The target is a DUF4333 domain-containing protein from Actinomycetota.

Target sequence: MTWSLKILATLILLSSCASGSNNLEFKVVEEAIPGVLLPDHPHLLTEVSCPEYVNGDLGTVFCTLQVAGKEISVSVIGPDMTNSFTVNPRIKIVKAIQLAQEVKRRLDDDLGVENKIECAPEIRVAHPGELFECEIIDQNGGLHYLQTKIIDFDGSFEIIG

Starting minibinder sequence: MSSEEEEVEEELKKLSNSELIELALEFWRNHSITVRFGKFRPSKYDSKLIKRELVEMFKERRQ

Computed backbone of the complex, before any changes:
């Protein structure tokens, strides 16, 4: 009966084989994605998960992450000759600052006056139906409100309320 | 400048900044204005047409 000693040796070998070097390489890519994709607000991207790859090569990799309460997929390409990664989200991330700038440009152009506009929340994923609430502060300090709704996956929006 | 444009500008001067903004917001809501980042939806409205419409809306509210 020769198989009882082999079972013990097999268990020891399996525990030593799993390892950290693949995890470190995947962890480096996962840790870099927020700063590449959203350099102004990397903390808004969480739970970054990339698939494991056997030899550590990076071709095109599809990772997932959480942003604004939604899971999105990103493609990661690289590194290039400058050791840079390219990260492309499959769905646009819309920033309130950029949306407010577009509303401001339009309001100022139509009226020929200058106004201050702030919108919230700070970020939305560009799913149709997602809302921003905006506050307009006029030149006399008066407050006005409008609401916007995202209408496509490119982040186009309508002014609704 | 045409005399129509001068009349519209004179009527607009009667509005406070707050009234002007509220009329513009109502105009945008009524016309379903779509905005694309880095591109605007082709506007059927230039500044002159918008100002004329705001004046008409203002006159209707005075009744």
């Amino acid at each position: 009966m020769t198989w009882s000693l082999k079972i013990l040796a097999t268990l020891i070998l399996l525990s030593s084989c799993a390892s950290g070097s693949n995890n470190l390489e995947f962890k480096v890519v996962e840790e870099a994605i927020p700063g590449v994709l959203l350099p102004d607000h990397p903390h808004l991207l969480t739970e970054v998960s990339c698939p494991e790859y056997v030899n550590g090569d990076l071709g095109t990799v599809f990772c997932t992450l959480q942003v604004a309460g939604k899971e999105i997929s990103v493609s990661v390409i690289g590194p290039d000759m400058t050791n840079s990664f390219t990260v492309n989200p499959r769905i646009k991330i819309v920033k309130a600052i950029q949306l407010a700038q577009e509303v401001k440009r339009r309001l100022d152009d139509d009226l020929g006056v200058e106004n201050k506009i702030e919108c919230a929340p700070e970020i939305r994923v560009a799913h149709p139906g997602e809302l921003f609430e905006c506050e307009i502060i006029d030149q006399n300090g008066g407050l006005h409100y409008l609401q916007t709704k995202i209408i496509d996956f490119d982040g186009s929006f309508e002014i609704i309320g | 400048m045409s005399s129509e444009e001068e009349e519209v500008e004179e009527e607009l001067k009667k509005l406070s900044n707050s009234e002007l903004i509220e009329l513009a917001l109502e105009f945008w809501r009524n016309h379903s204005i779509t905005v694309r980042f880095g591109k605007f939806r082709p506007s059927k409205y230039d500044s002159k047409l918008i100002k004329r419409e705001l004046v008409e809306m203002f006159k209707e509210r005075r009744q």

All structures here are models, and the effects on binding are estimated from them without any experimental test.

Relative to the reference, which is the best design so far and initially the starting sequence, R29K is predicted to leave the interaction neither stronger nor weaker. R29, in the binder's second helix, lies against the target's terminal G161 and hydrogen bonds to its backbone. Lysine keeps the contact but loses the bond, which therefore seems dispensable. The mutation is not retained.

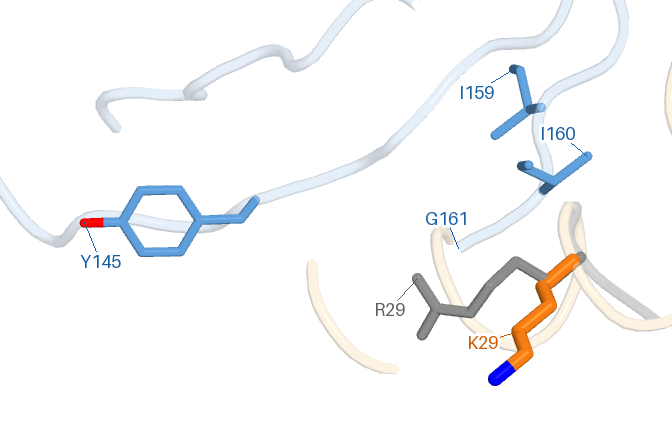
R29K near target Y145, I159, I160 and G161, with the old side chain in gray, the new one in orange and target residues in blue. Throughout, dashed lines are the polar contacts of just the one model drawn; only those that persist from model to model count as bonds in the text.

For the E22R mutant, the predicted strength of binding persists. E22, in the same helix, rests against target H144 and hydrogen bonds to it, whereas arginine only grazes the histidine. New contacts elsewhere, including a hydrogen bond from binder S18 to target D138, may offset the loss. The reference is unchanged.

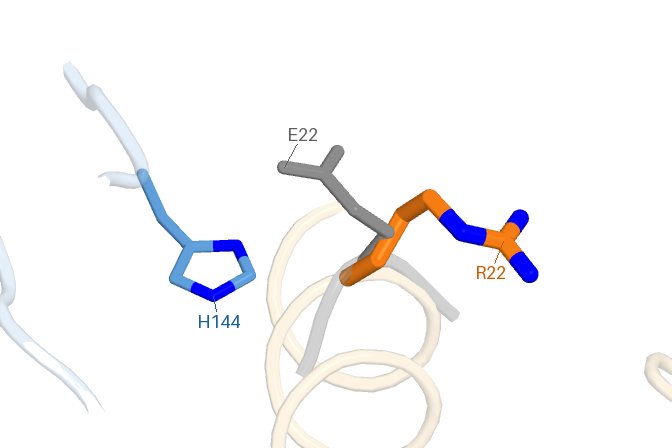
E22R beside target H144.

E22D is probably indistinguishable from the reference in modeled binding. The shorter aspartate preserves the hydrogen bond to H144 but gives up the packing, while binder L20 and I21 reach target V113. Taken with the arginine result, this suggests that neither charge nor length is critical here, and E22 stays.

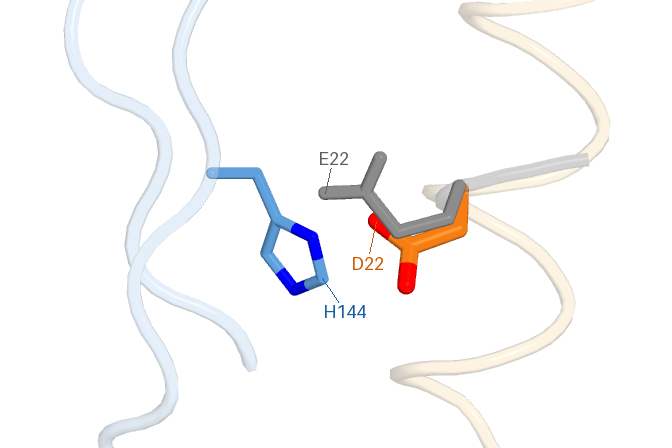
E22D with target H144.

Compared with the reference, L25P makes the predicted interaction far weaker. L25 sits in the second helix against the hydrophobic target residues I136 and L146. The mutant cannot be placed on the target with confidence, so its contacts are unknown. Proline lacks both the reach of leucine and the amide hydrogen needed within a helix, and it plausibly disrupts packing and backbone together. It is discarded.

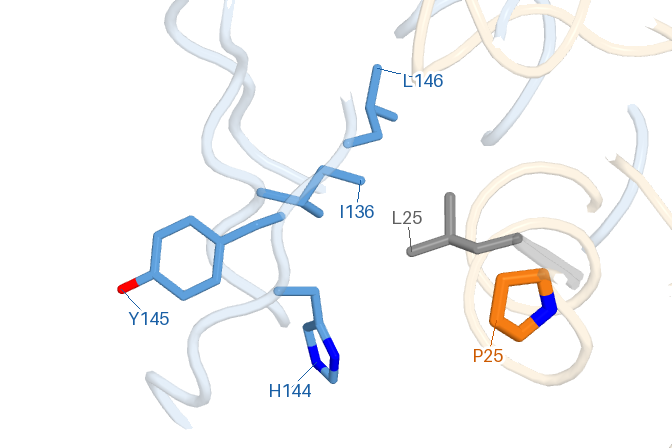
L25P, laid onto the earlier design's pose, with target I136, H144, Y145 and L146.

For the N17Y mutant, computed binding holds steady. N17, also in the second helix, only brushes target Q139. The larger tyrosine lies against both Q139 and N140, but binder I21 loses its contact with target D138. Covering this polar loop appears to bring no net benefit, and the mutation is not kept.

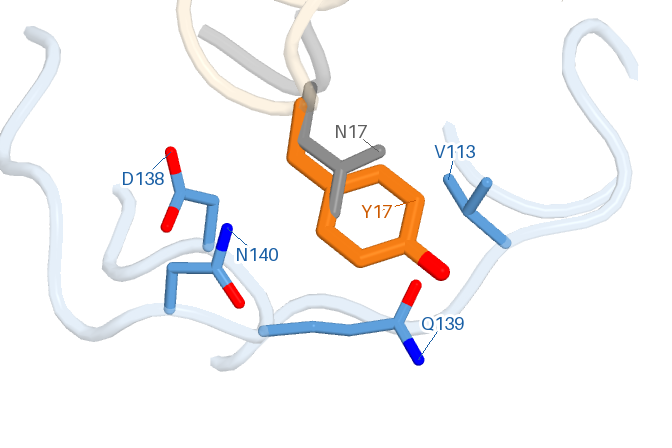
N17Y near target V113, D138, Q139 and N140.

F37M is expected to bind about as tightly as the reference. From the binder's loop, F37 fits among target V94, Q98, L99, E102, G155 and F157. Methionine keeps all of these contacts except V94, suggesting that a flexible hydrophobic chain can largely substitute for the ring. With no gain, F37 remains.

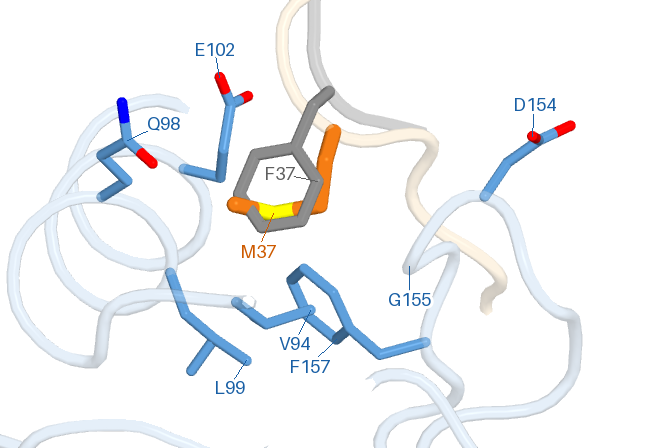
F37M among target V94, Q98, L99, E102, D154, G155 and F157.

Relative to the reference, I50T neither strengthens nor weakens the modeled interaction. I50, in the third helix, makes only glancing contact with target D110. The smaller threonine has no consistent partner, and the neighboring binder L49 meets D110 instead. Little seems to have been at stake, and I50 is left in place.

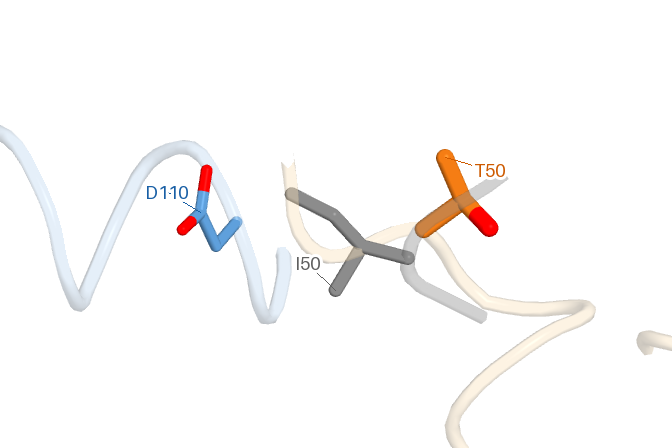
I50T near target D110.

For the W28Y mutant, the predicted strength of binding grows. W28, in the second helix, lies against target R106, L107 and I159 and hydrogen bonds to D110. Tyrosine retains the hydrophobic contacts with L107 and I159 and the bond to D110, but no longer meets R106. That arginine also loses contact with binder F40, and instead hydrogen bonds to binder S43 and the backbone of Y45, while binder V35 reaches target I159.

The smaller ring may thus preserve the useful features of tryptophan while letting the loop settle around R106. W28Y is carried forward in the new reference.

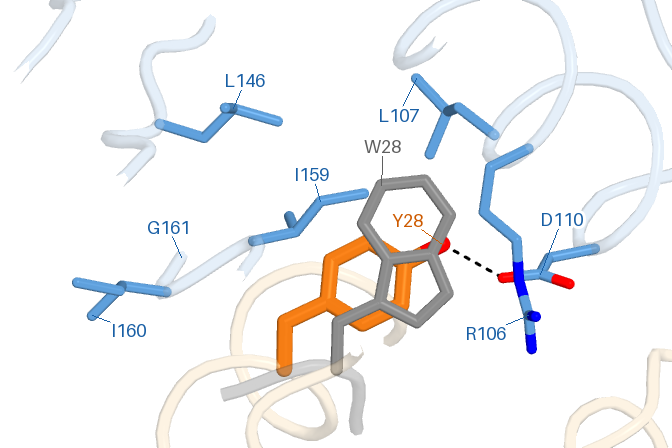
W28Y with target R106, L107, D110, L146, I159, I160 and G161.

K39A probably matches this reference in computed affinity. Neither lysine nor alanine at this loop position maintains contact with the target, so removing the charge apparently costs nothing. The mutation is not adopted.

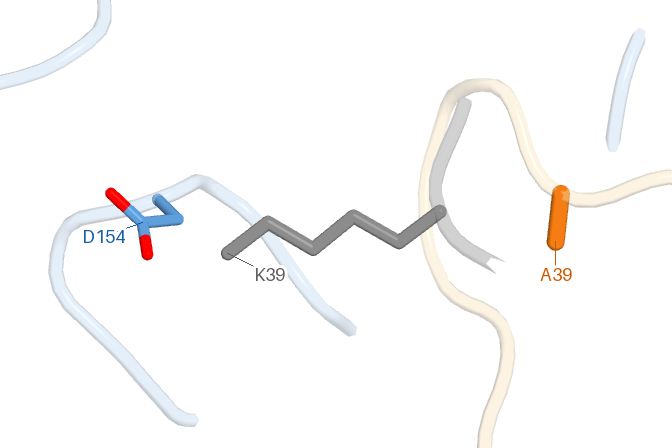
K39A with target D154.

Against the reference, E5Q leaves the predicted interaction essentially as it is. The position lies in the first helix, away from the target, and neither the acid nor its neutral amide finds a partner there. E5 is kept.

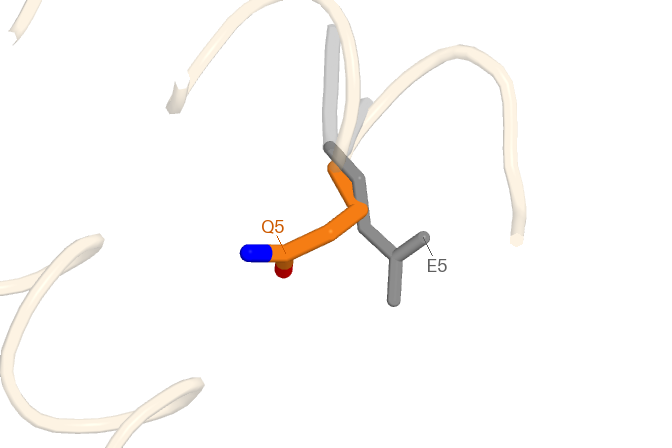
E5Q, with no target residue close enough to be drawn.

For the I33L mutant, modeled binding weakens. I33, in the loop, forms a backbone hydrogen bond with target I159, and its side chain rests against both I159 and R106. Leucine retains the backbone bond but loses the side-chain contacts. Since the two residues are isomers, shape is the likely cause: isoleucine branches nearer the backbone and may fit better beside the target strand. The mutation is rejected.

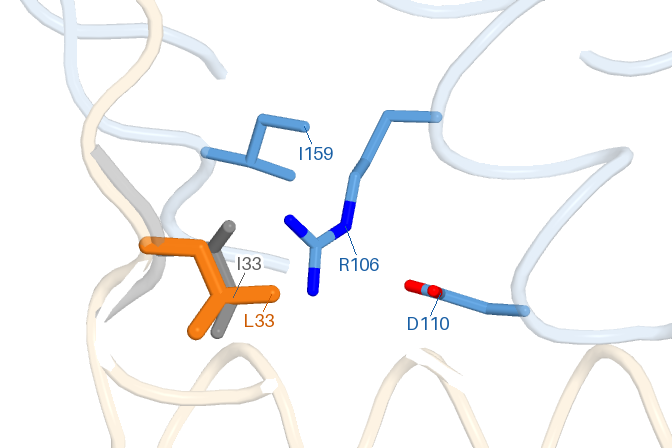
I33L near target R106, D110 and I159.

L20F is predicted to bind more loosely than the reference. Both leucine and phenylalanine at this position in the second helix contact target L111, and in the mutant binder A24 does so too. However, binder I21 loses target I136, binder S43 loses its hydrogen bond to R106, and binder S47 bonds to the backbone of D110 rather than its side chain. The bulkier ring may shift the binder enough to disturb these interactions, and L20 is retained.

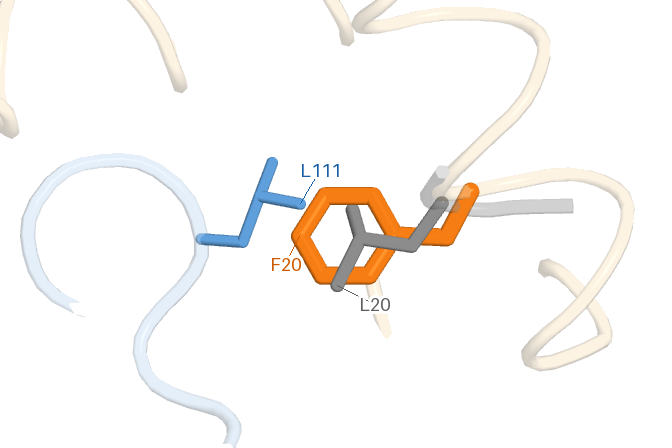
L20F against target L111.

Relative to the reference, L25A makes the computed interaction weaker. Where leucine fits against target I136 and L146, alanine only skims L146 and G161. Binder Y28 gains contact with L146, evidently without making up the difference. Because alanine suits a helix well, the loss points to the hydrophobic bulk of leucine itself, and the larger loss with proline is consistent with added backbone disruption. L25 stays.

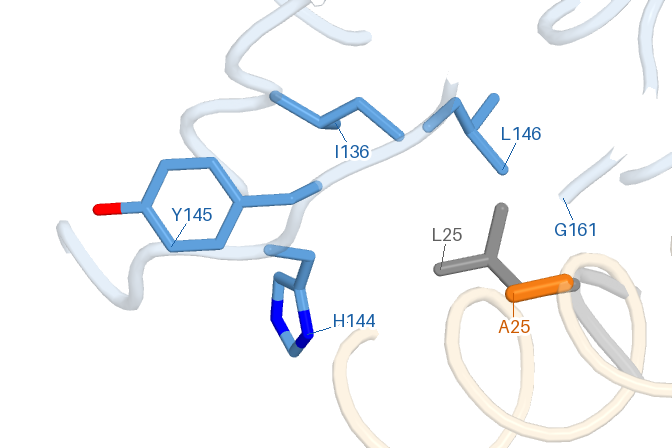
L25A with target I136, H144, Y145, L146 and G161.

For the N17S mutant, predicted affinity is maintained. Serine exchanges the marginal contacts of asparagine with target V113 and Q139 for contact with D138. As neither a larger nor a smaller side chain alters the outcome, the position appears permissive, and the reference stands.

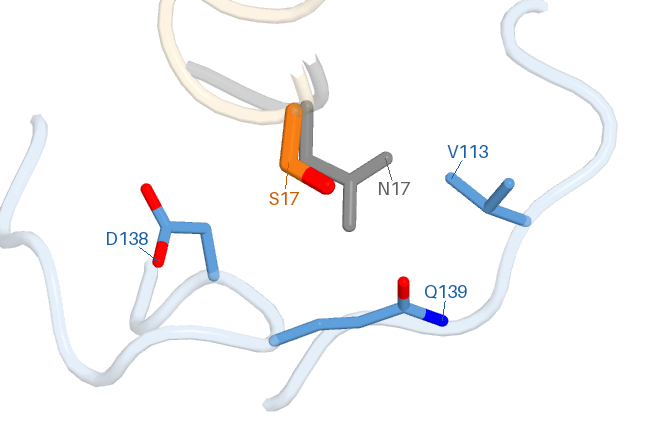
N17S near target V113, D138 and Q139.

V35F is expected to bind more tightly than the reference. V35, in the loop, forms a backbone hydrogen bond with target F157 and contacts F157 and I159. Phenylalanine preserves these interactions and extends to E102, V103 and R106 on the target's helix, probably filling space between helix and strand that valine leaves open.

The surroundings adjust as well. Binder A24, Y28 and R29 gain contact with target L111, R106 and I159, respectively, while I33 loses R106 and its backbone bond to I159, and S43 loses its bond to R106. The added packing seems to outweigh these losses, and V35F joins W28Y in the reference.

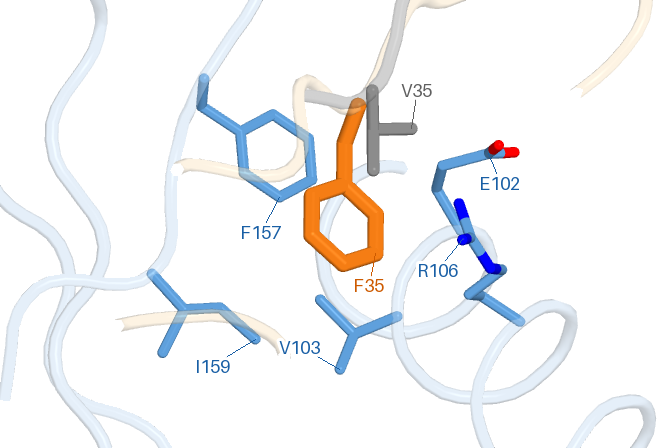
V35F among target E102, V103, R106, F157 and I159.

Compared with this reference, R36D leaves the predicted interaction about equally strong. R36, in the loop, forms a salt bridge with target D152 and a hydrogen bond with S156. Aspartate loses both and sits near the like-charged E102. Binder F37 gains a backbone hydrogen bond to E102 but loses V94 and G155. These mostly unfavorable changes do not explain the neutral result, and R36 is kept.

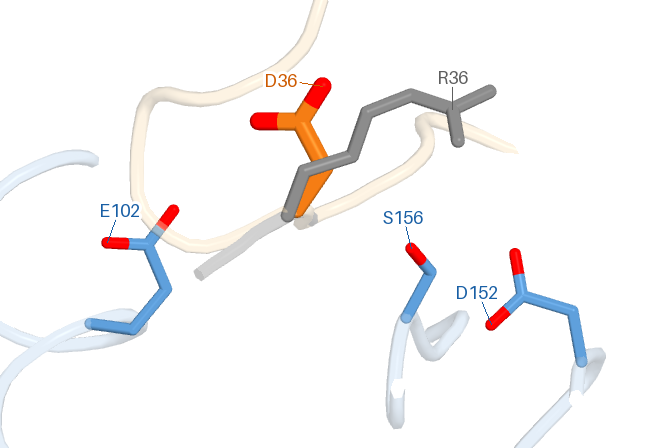
R36D with target E102, D152 and S156.

For the K51R mutant, the computed strength of binding increases. K51, in the third helix, scarcely reaches target D110. Arginine hydrogen bonds to the backbone of both D110 and L111, and the backbone of binder Y45 gains a bond to target R106. D110 and L111 end a target helix, where carbonyl groups are typically left unpaired, so the broad, positively charged guanidinium group probably caps them better than lysine can. K51R is carried forward.

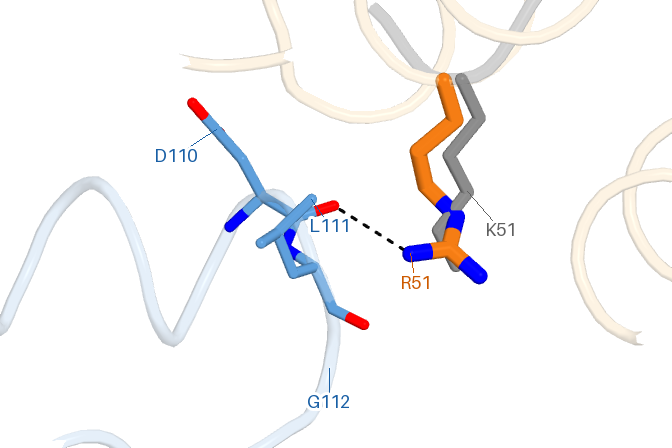
K51R beside target D110, L111 and G112.

P42E is probably no different from the updated reference in modeled affinity. Neither proline nor glutamate at this loop position engages the target consistently, and the added negative charge forms no lasting pair with target R106. The mutation is not retained.

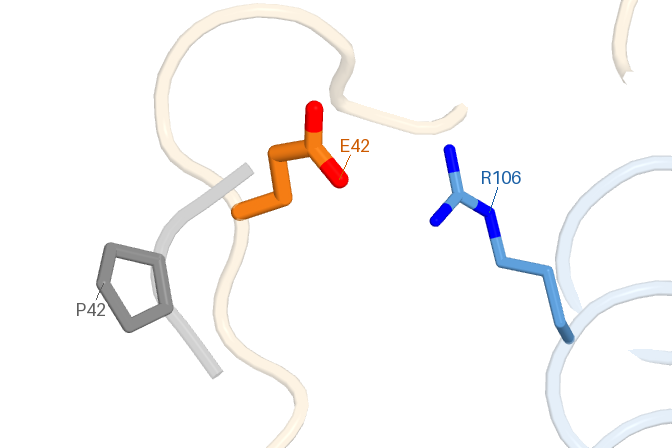
P42E near target R106.

The best design overall is W28Y/V35F/K51R, which has a confidently modeled interface and is predicted to bind far more strongly than the starting design.

Final sequence: MSSEEEEVEEELKKLSNSELIELALEFYRNHSITFRFGKFRPSKYDSKLIRRELVEMFKERRQ

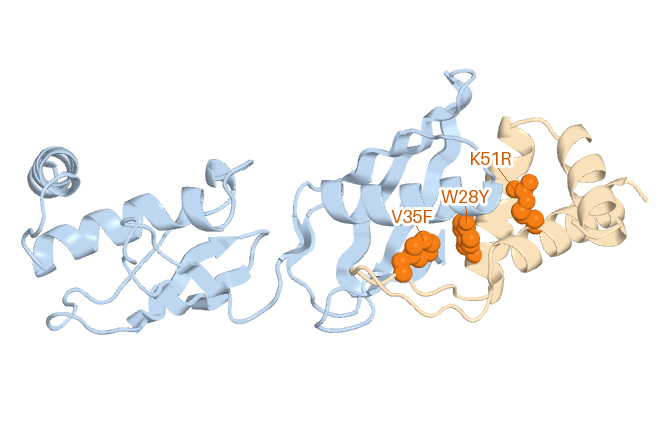
The final complex, with the target in pale blue, the binder in pale orange and the side chains that differ from the start as orange spheres.

The predictions favor a binder that covers this target's hydrophobic surface with closely fitted side chains. In the binder's second helix, leucine is preferred at position 25, against target I136 and L146, and at position 20, against L111. Position 28 favors tyrosine over tryptophan, providing a ring for L107 and I159 and a hydrogen bond to D110. In the loop, position 35 favors phenylalanine, which spans target V103, R106, F157 and I159 while its backbone pairs with F157. Position 37 accepts either phenylalanine or methionine against L99 and F157. In the third helix, arginine at position 51 is favored for bonding to the backbone of D110 and L111.

The models disfavor proline or alanine at binder position 25 and the bulkier phenylalanine at position 20. They also disfavor leucine in place of I33, although this was examined only before V35F altered that residue's contacts. The substitutions tried at positions 5, 17, 22, 29, 36, 39, 42 and 50 make little predicted difference, even where a hydrogen bond or salt bridge is lost. The predictions chiefly reward well-fitted hydrophobic packing, supported by hydrogen bonds to the target helix running through R106, D110 and L111.